The target, a TapY2 family type IVa secretion system protein from Thalassotalea (possibly just one domain): MVIRTLICLTALFCSTNALAAQKQEMKCYVKDATGVDGIYLINSLQARIPYLKTDLVGKKFTKGLAKNRRIEQVVECVKETDEFDNVIARQLDRQTLR

The starting nanobody, 124 residues long: QVQLVESGGGLVQTGDSLRLSCAASGRTSSLIIMGWFRQAPGKERELVAAINVKNGNTYYADFAKGRFTISRDNAKNMLYLRMSSLKPEDTAVYYCAAADEYLYSLSPEYFDYWGQGTQVTVSS

The two are predicted to dock like this:
């Protein structure tokens, strides 16, 4: 009885790997090679969240009259529902008007 | 494929109120973000205020908070900027701008469409 209870508890905690396969809405404060910045939205796999600062480098972030820009640097990523620590990122996040 | 035309600028005195209008024409149903920018002589173009025309969310530059109000009449395809308590430092050319997508920020280079501008001059 005790061994079965411990197995169930460890199996329940091990099943959190299915949660890691889920996607999480993330927002990232990014810059191009010239220092032009913005808030980049991405629906990331949970397992890839620790690697966003490298995974996003090279992705396009161009709109409107902006030239073909690519992400050179990812400064900070947080969950969409969280607040950035970076003050500039918080200001830019409010500017997206979403 | 969207045209923007500003009007309502002019010469006013310190403390006056003024309403700027921007008439949008063409394929306006695709627009998501509209805003007002201004440019004083020798300065860079700067954001005044912006609105999401679908949900009504607004953003104001710090100098505009409490004095300026952005609004949109979707039926008439009009964008407005009501300016009150005007100061000499508000003297600039005011531009209407629009985008047909969500933006990474309200930086001018992200906007698709621009008007010709309307001059506002505030005397002491």
């Amino acid at each position: 009885m005790v061994i079965r209870t411990l197995i169930c508890l460890t199996a329940l905690f091990c099943s959190t790997n299915a949660l890691a396969a889920q996607k999480q809405e993330m927002k990232c404060y990014v810059k191009d090679a010239t220092g032009v910045d913005g808030i980049y939205l991405i629906n990331s796999l949970q397992a890839r969240i620790p690697y966003l600062k490298t995974d996003l480098v090279g992705k396009k972030f161009t709109k409107g009259l902006a030239k073909n820009r690519r992400i050179e640097q990812v400064v900070e990523c947080v969950k969409e529902t969280d607040e950035f620590d970076n003050v500039i990122a918080r200001q830019l996040d409010r500017q997206t008007l979403r | 494929q969207v045209q923007l035309v500003e009007s309502g600028g002019g010469l006013v005195q310190t403390g006056d109120s003024l309403r700027l209008s921007c008439a949008a024409s063409g394929r306006t149903s695709s627009l998501i973000i509209m805003g007002w920018f201004r440019q004083a002589p020798g300065k860079e173009r700067e954001l005044v205020a912006a609105i999401n025309v679908k949900n009504g969310n607004t953003y104001y530059a710090d100098f505009a908070k409490g004095r300026f109000t952005i609004s949109r009449d979707n039926a008439k395809n009009m964008l407005y900027l009501r300016m009150s308590s005007l100061k000499p430092e508000d003297t600039a050319v005011y531009y209407c701008a629009a985008a047909d997508e969500y933006l990474y920020s309200l930086s001018p280079e992200y906007f698709d469409y621009w008007g010709q501008g309307t001059q506002v001059t505030v005397s002491s």

The site combined a target strand (Val36 to Tyr40), a loop around Phe61, Lys63 and Arg69, and a helix carrying Gln91, Arg94 and Gln95 that led into Leu97 and Arg98. Numbering runs sequentially along each chain, without an antibody scheme. All structures and outcomes here are computed predictions, with no experiment behind them.

At the start, the nanobody's Ile33 (CDR1), Asn52 and Tyr59 (CDR2) gathered around the target's Leu97. In CDR3, Tyr104 and Tyr110 met the target's strand and loop, Leu106 lay against its Gln95, and Glu101 and Glu109 formed salt bridges with its Lys63 and Arg69, respectively.

Round 1 tried Y110R, and the modelled interaction got much weaker. The binder's Tyr110 had packed against the target's Lys63 and hydrogen-bonded to the backbone of Asp37. With arginine, no reliable binding pose emerged. A flexible positive side chain was probably a poor substitute for a ring so near a lysine.

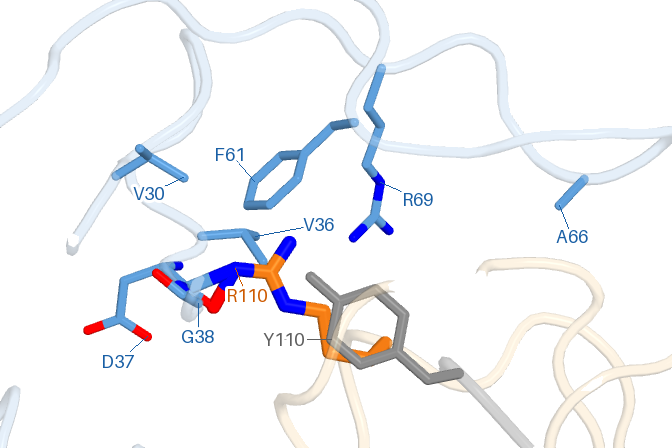
Y110R near the target's Val36, Asp37, Phe61 and Arg69, with the old side chain gray, the new one orange and target residues blue. Throughout, dashed lines are the polar contacts of just the one model drawn; the discussion ignores those that don't recur across predictions.

In round 2, N57L came out ahead in the prediction. The CDR2 asparagine had only grazed the target's Leu97 and Arg98, whereas leucine packed against both, plausibly because it suits another leucine and the hydrocarbon stem of an arginine. The binder's Asn55 also gained a hydrogen bond to the Leu97 backbone, while Tyr59 stopped packing on that residue. N57L was carried forward.

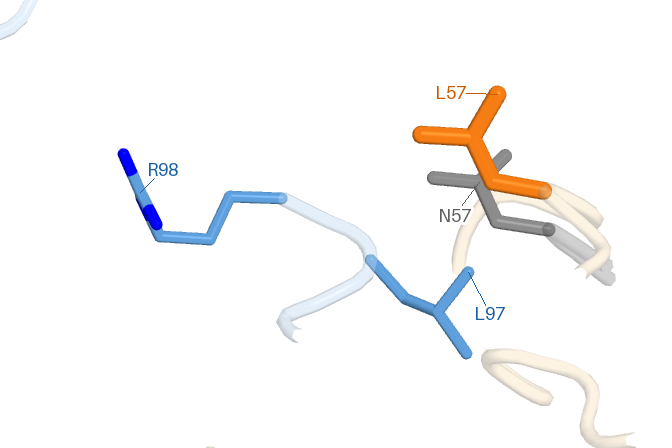
N57L beside the target's Leu97 and Arg98.

With E109D + Y110T in round 3, predicted affinity fell sharply against the best design so far. Glu109 had made a backbone hydrogen bond with the target's Leu65 as well as its salt bridge to Arg69; the shorter aspartate merely brushed Lys67. Threonine kept little of Tyr110's packing on the target's Lys63, and CDR2 lost contacts too. Shortening both side chains may have loosened the whole fit.

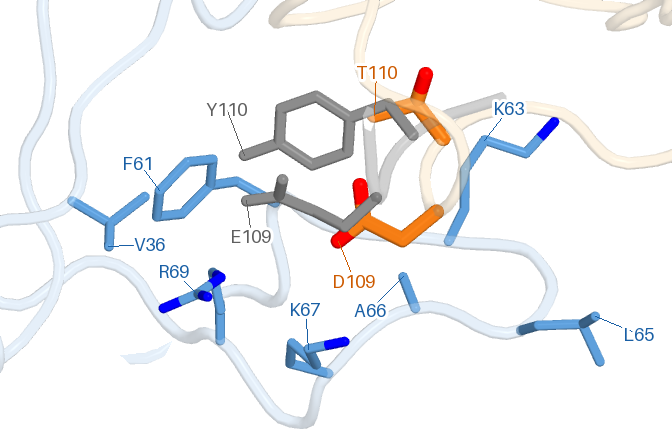
E109D + Y110T with the target's Lys63, Leu65, Lys67 and Arg69.

Round 4's Y59Q had a strongly negative predicted effect. This CDR2 tyrosine had hydrogen-bonded to Gln91 and Gln95 on the target helix while packing against Arg94 and Gln95. Glutamine can form hydrogen bonds too, yet the variant could not be placed with confidence, suggesting that the ring's broad surface mattered.

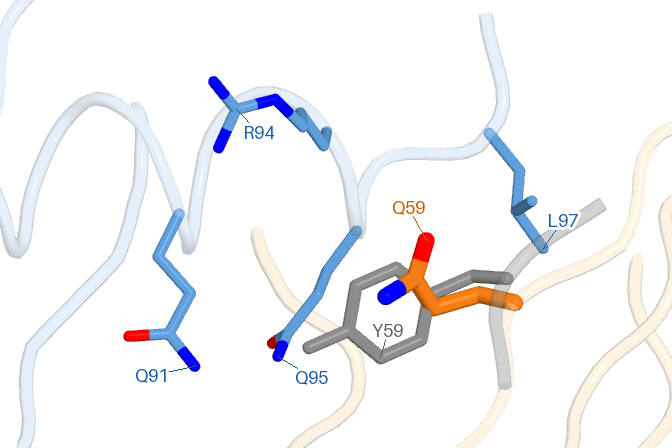
Y59Q against the target's Gln91, Arg94, Gln95 and Leu97.

Round 5 combined N55R + Y59K + Y104S and finished far behind in the prediction, without a dependable pose. Asn55 had bonded to the target's Leu97 backbone, Tyr59 had covered its helix, and Tyr104 had packed across its Gly38, Tyr40 and Phe61 to Lys63. Losing both rings while adding positive charge near the target's arginines could explain the result, though no single mutation can be blamed.

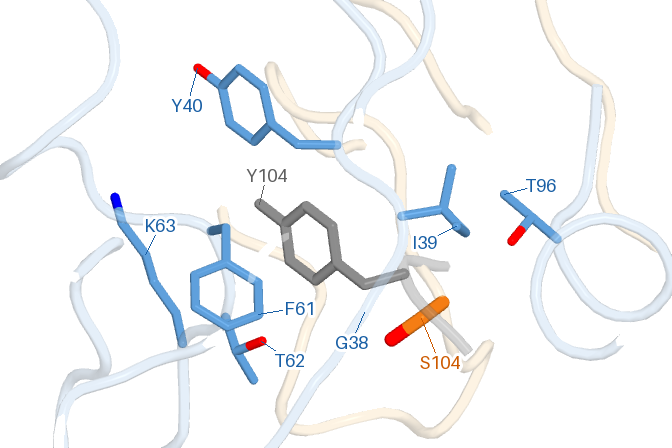
Y104S among the target's Gly38, Ile39, Tyr40, Phe61, Thr62 and Lys63.

Predicted affinity rose in round 6 with E109L. Leucine gave up the glutamate's salt bridge to the target's Arg69, but kept the backbone hydrogen bond with Leu65 and packed against Val36. Next door, the binder's Tyr110 gained packing on the target's Ala66. Nonpolar contact was apparently worth more here than the charge pair, and this became the best design so far.

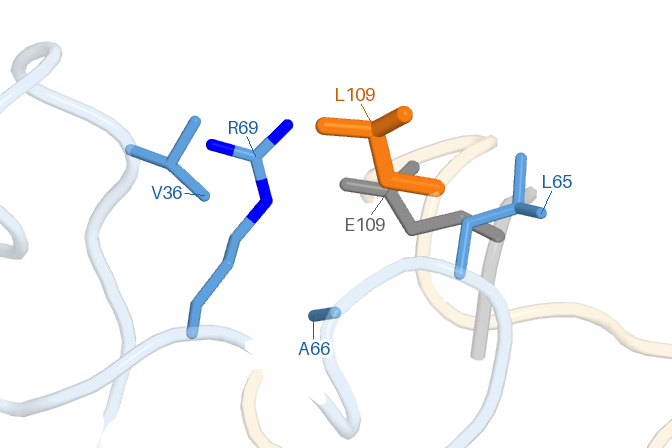
E109L with the target's Val36, Leu65, Ala66 and Arg69.

I33W, in round 7, made the modelled interaction far weaker. The CDR1 isoleucine had packed against the target's Leu97, and tryptophan left no trustworthy pose. Both are hydrophobic, so the likelier problem was fitting a large, rigid double ring into that space.

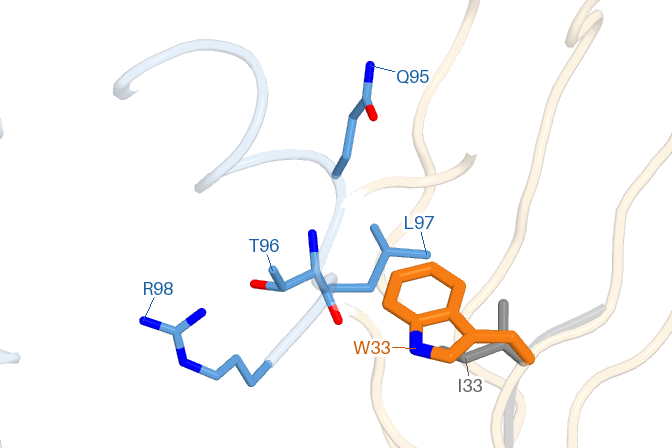
I33W laid onto the earlier design's pose, near the target's Gln95 to Arg98.

The predicted effect of round 8, Y102L + Y104L + Y110G, was heavily negative. Among these CDR3 tyrosines, Tyr102 had rested on the target's Arg98, Tyr104 had spanned its strand and loop, and Tyr110 had contacted its Ala66 and Asp37 backbone. The model found no convincing arrangement without them. Too much aromatic surface was probably removed at once, and glycine may also have made the loop floppier.

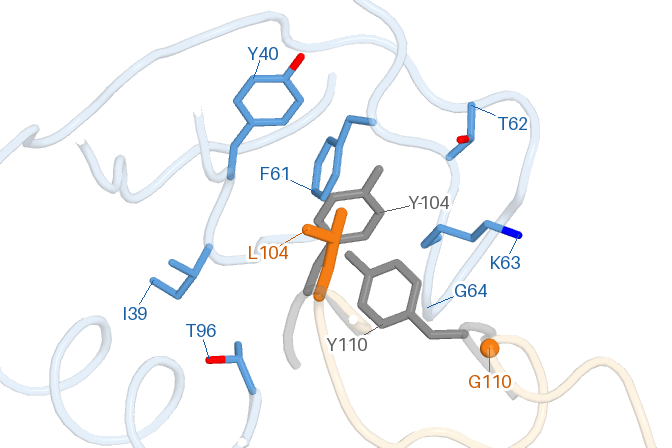
Y104L + Y110G beside the target's Ile39, Tyr40 and Phe61 to Gly64.

In round 9, D100T + D112P strengthened the modelled interaction and was kept. Neither aspartate nor threonine at position 100 contacted the target steadily, and proline at 112 only skimmed its Gly64, as aspartate had. The contacts do not explain the gain; shedding negative charge or altering the shape of CDR3 are possibilities.

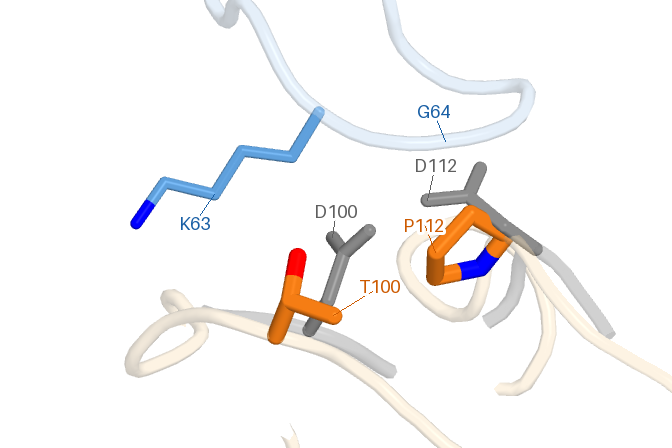
D112P + D100T with the target's Lys63 and Gly64.

Round 10 brought L109D + Y110N and a steep drop in predicted affinity. Aspartate restored a salt bridge to the target's Arg69, but leucine's packing on Val36 and backbone bonds to Leu65 and Ala66 disappeared. Asparagine made only glancing contact with the target loop, losing Tyr110's hold on Asp37 and Ala66. Although Leu57 gained packing, the binder's Asn55, Tyr59 and Tyr102 lost contacts. The charge pair did not appear to compensate.

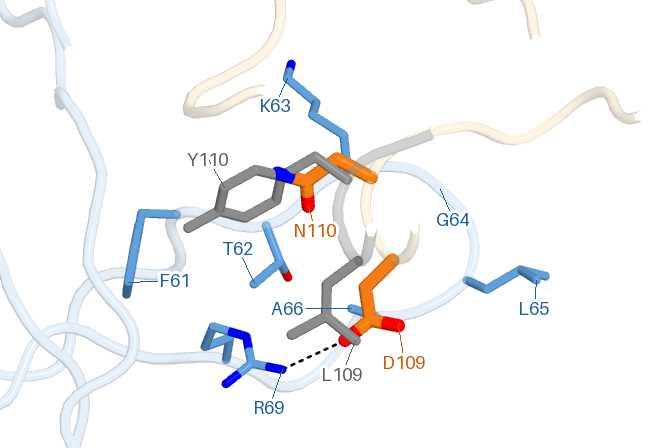
L109D + Y110N near the target's Phe61 to Ala66 and Arg69.

L109V + Y110F + P112K came out ahead in the round 11 prediction. Valine left the target's Val36 to pack on Arg69, keeping the backbone bond with Ala66 but not Leu65. Phenylalanine, lacking tyrosine's hydroxyl, lost the Asp37 hydrogen bond and nestled among the target's Val36, Phe61, Lys63 and Ala66, a largely nonpolar setting. Lysine packed against the Gly64 that proline had skimmed, and the binder's Leu57, Tyr59 and Leu103 gained packing. The credit cannot be divided, and all three mutations were carried forward.

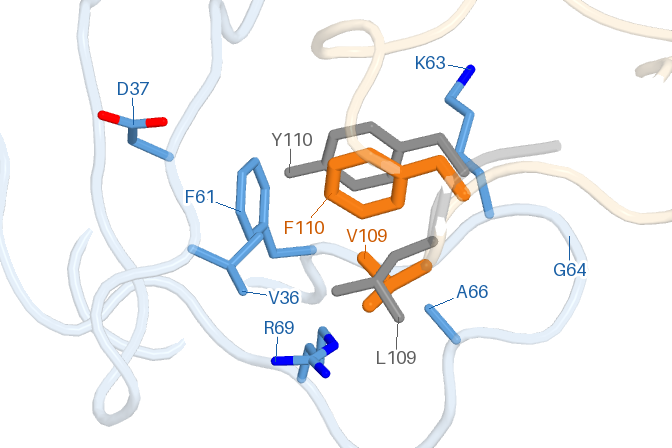
Y110F + L109V among the target's Val36, Asp37, Phe61, Lys63, Ala66 and Arg69.

Round 12 tested I33V + S105A, and the modelled interaction weakened greatly. Valine still packed on the target's Leu97, but alanine lost the hydrogen bond that Ser105 in CDR3 had made to the Asp37 backbone, leaving only faint contacts. The binder's Tyr102 also shifted from the target's Lys63 and Arg98 to Ile39, Leu41 and Thr96. The serine hydroxyl may have helped position CDR3, although valine could have contributed to the loss.

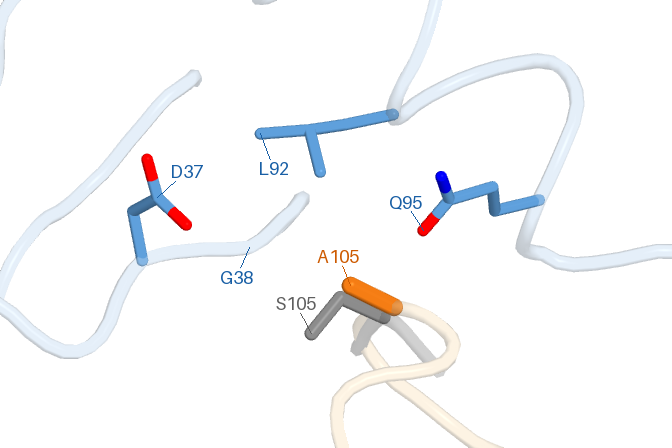
S105A with the target's Asp37, Gly38, Leu92 and Gln95.

In round 13, L106Q landed far behind the best design so far in the prediction. Leu106 had packed on the target's Gln95 and hydrogen-bonded to it through its own backbone. Glutamine has the same backbone, yet no credible pose remained, implying that leucine's shape and nonpolar surface mattered even against a polar partner.

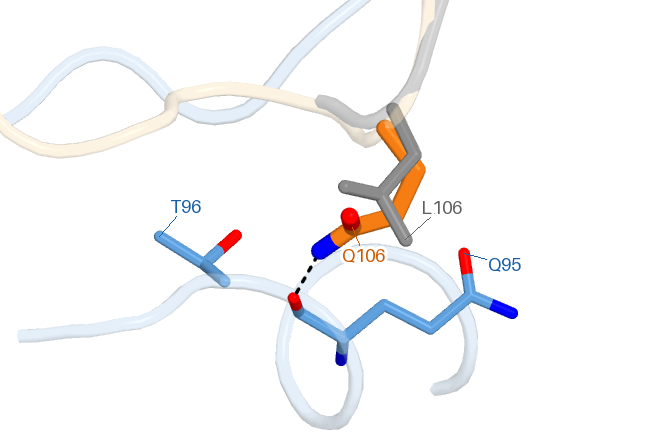
L106Q next to the target's Gln95 and Thr96.

Predicted affinity plunged with L103D + F110W in round 14, and the pose became uncertain. Both original residues had packed on the target's Lys63, with Phe110 also touching Val36, Phe61 and Ala66. Aspartate might pair with a lysine's tip but offers little to its hydrocarbon stem, while tryptophan may have been too bulky. Either could have been responsible.

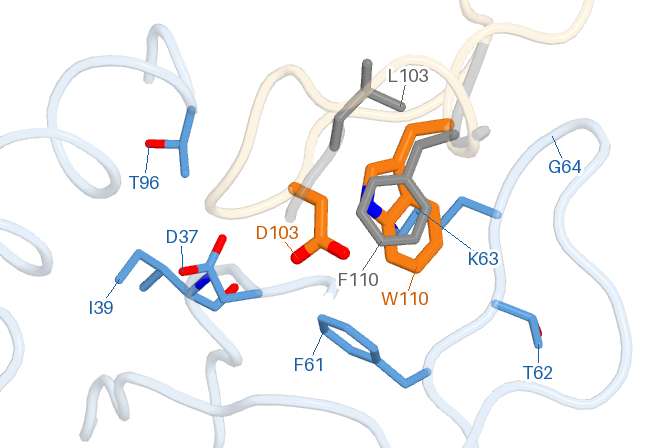
F110W + L103D laid onto the earlier design's pose, near the target's Asp37 and Phe61 to Gly64.

Round 15 made two conservative swaps, Y104F + L106I, with a large negative predicted effect. Tyr104 had bridged the target's strand and loop, and Leu106 had rested on its Gln95; the variant gave no reliable pose to compare. The missing hydroxyl or isoleucine's branch next to the backbone may have upset a close fit, but the contacts cannot say which.

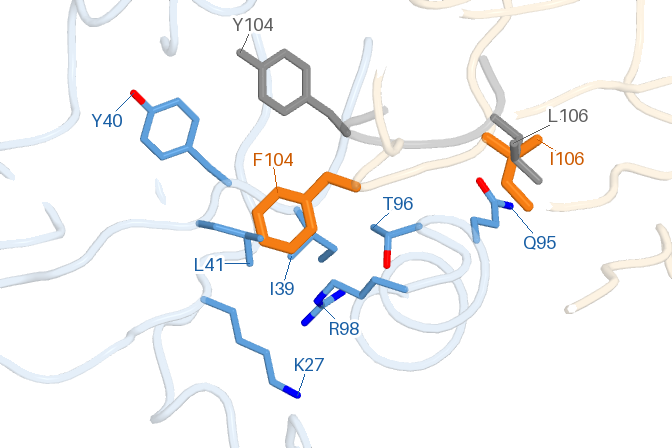
Y104F + L106I laid onto the earlier design's pose, with the target's Ile39, Tyr40, Gln95 and Thr96.

For Y104A + F110W in round 16, the modelled interaction was much weaker. Alanine kept Tyr104's backbone bond with the target's Ile39 and its packing on Gly38 and Phe61, but no longer packed on Tyr40, Thr62 or Lys63. Tryptophan retained the target's Val36 and Phe61 while trading Lys63 and Ala66 for Leu65 and Arg69. The binder's Glu101 and Tyr102 also lost Lys63 contacts, so a looser grip on that lysine may have been part of the cost.

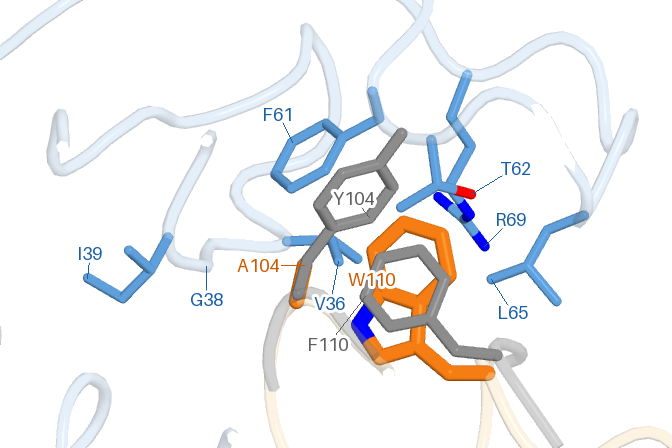
Y104A + F110W among the target's Val36, Gly38, Ile39, Phe61, Leu65 and Arg69.

Round 17, N52I + F111I, lowered predicted affinity substantially and yielded no dependable pose. Asn52 had packed on the target's Leu97 and hydrogen-bonded to its backbone, a bond that isoleucine's side chain cannot make. Phe111 had scarcely met the target's Gly64 and Leu65, but may have supported CDR3 from within, so the cause stayed open.

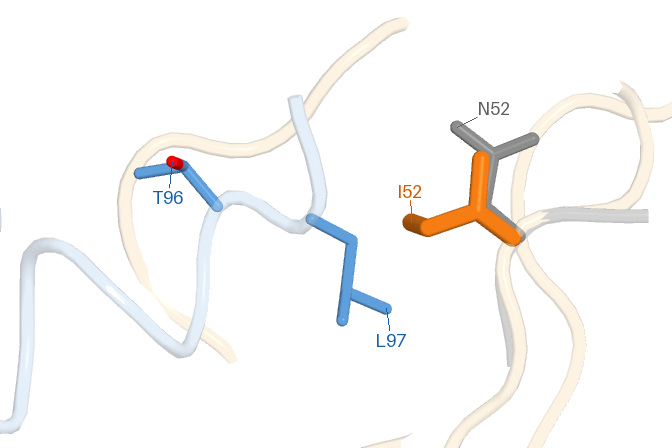
N52I laid onto the earlier design's pose, beside the target's Thr96 and Leu97.

The best design overall came from round 11 and differed from the start by N57L + D100T + E109V + Y110F + D112K. It came out far ahead of the starting nanobody in the prediction, with a confidently modelled interface.

Its sequence: QVQLVESGGGLVQTGDSLRLSCAASGRTSSLIIMGWFRQAPGKERELVAAINVKNGLTYYADFAKGRFTISRDNAKNMLYLRMSSLKPEDTAVYYCAAATEYLYSLSPVFFKYWGQGTQVTVSS

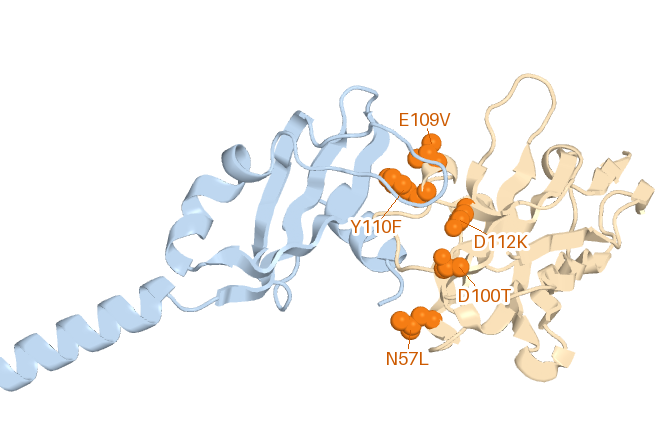
The final complex, with the target pale blue, the binder pale orange and side chains that differ from the start as orange spheres.

For this target, the predictions favor surrounding its Leu97 with moderately sized hydrophobic residues, Ile33 and Leu57, while Asn52 and Asn55 bond to its backbone. Against the target helix, they favor the ring of Tyr59 and the nonpolar side chain of Leu106. In CDR3, the best model placed Tyr104 across the target's strand and loop, Ser105 at its Asp37 backbone, and Glu101, Tyr102 and Leu103 around its Lys63. The patch around the target's Val36, Phe61 and Ala66 favored leucine or valine at binder position 109 and phenylalanine or tyrosine at 110.

The predictions argue against tryptophan at 33, arginine at 110, glutamine at 59 or 106, and giving up packing at 109 for a salt bridge. Every variant that replaced Tyr104, or put a small residue or tryptophan at 110, also fell far behind, though always alongside other mutations.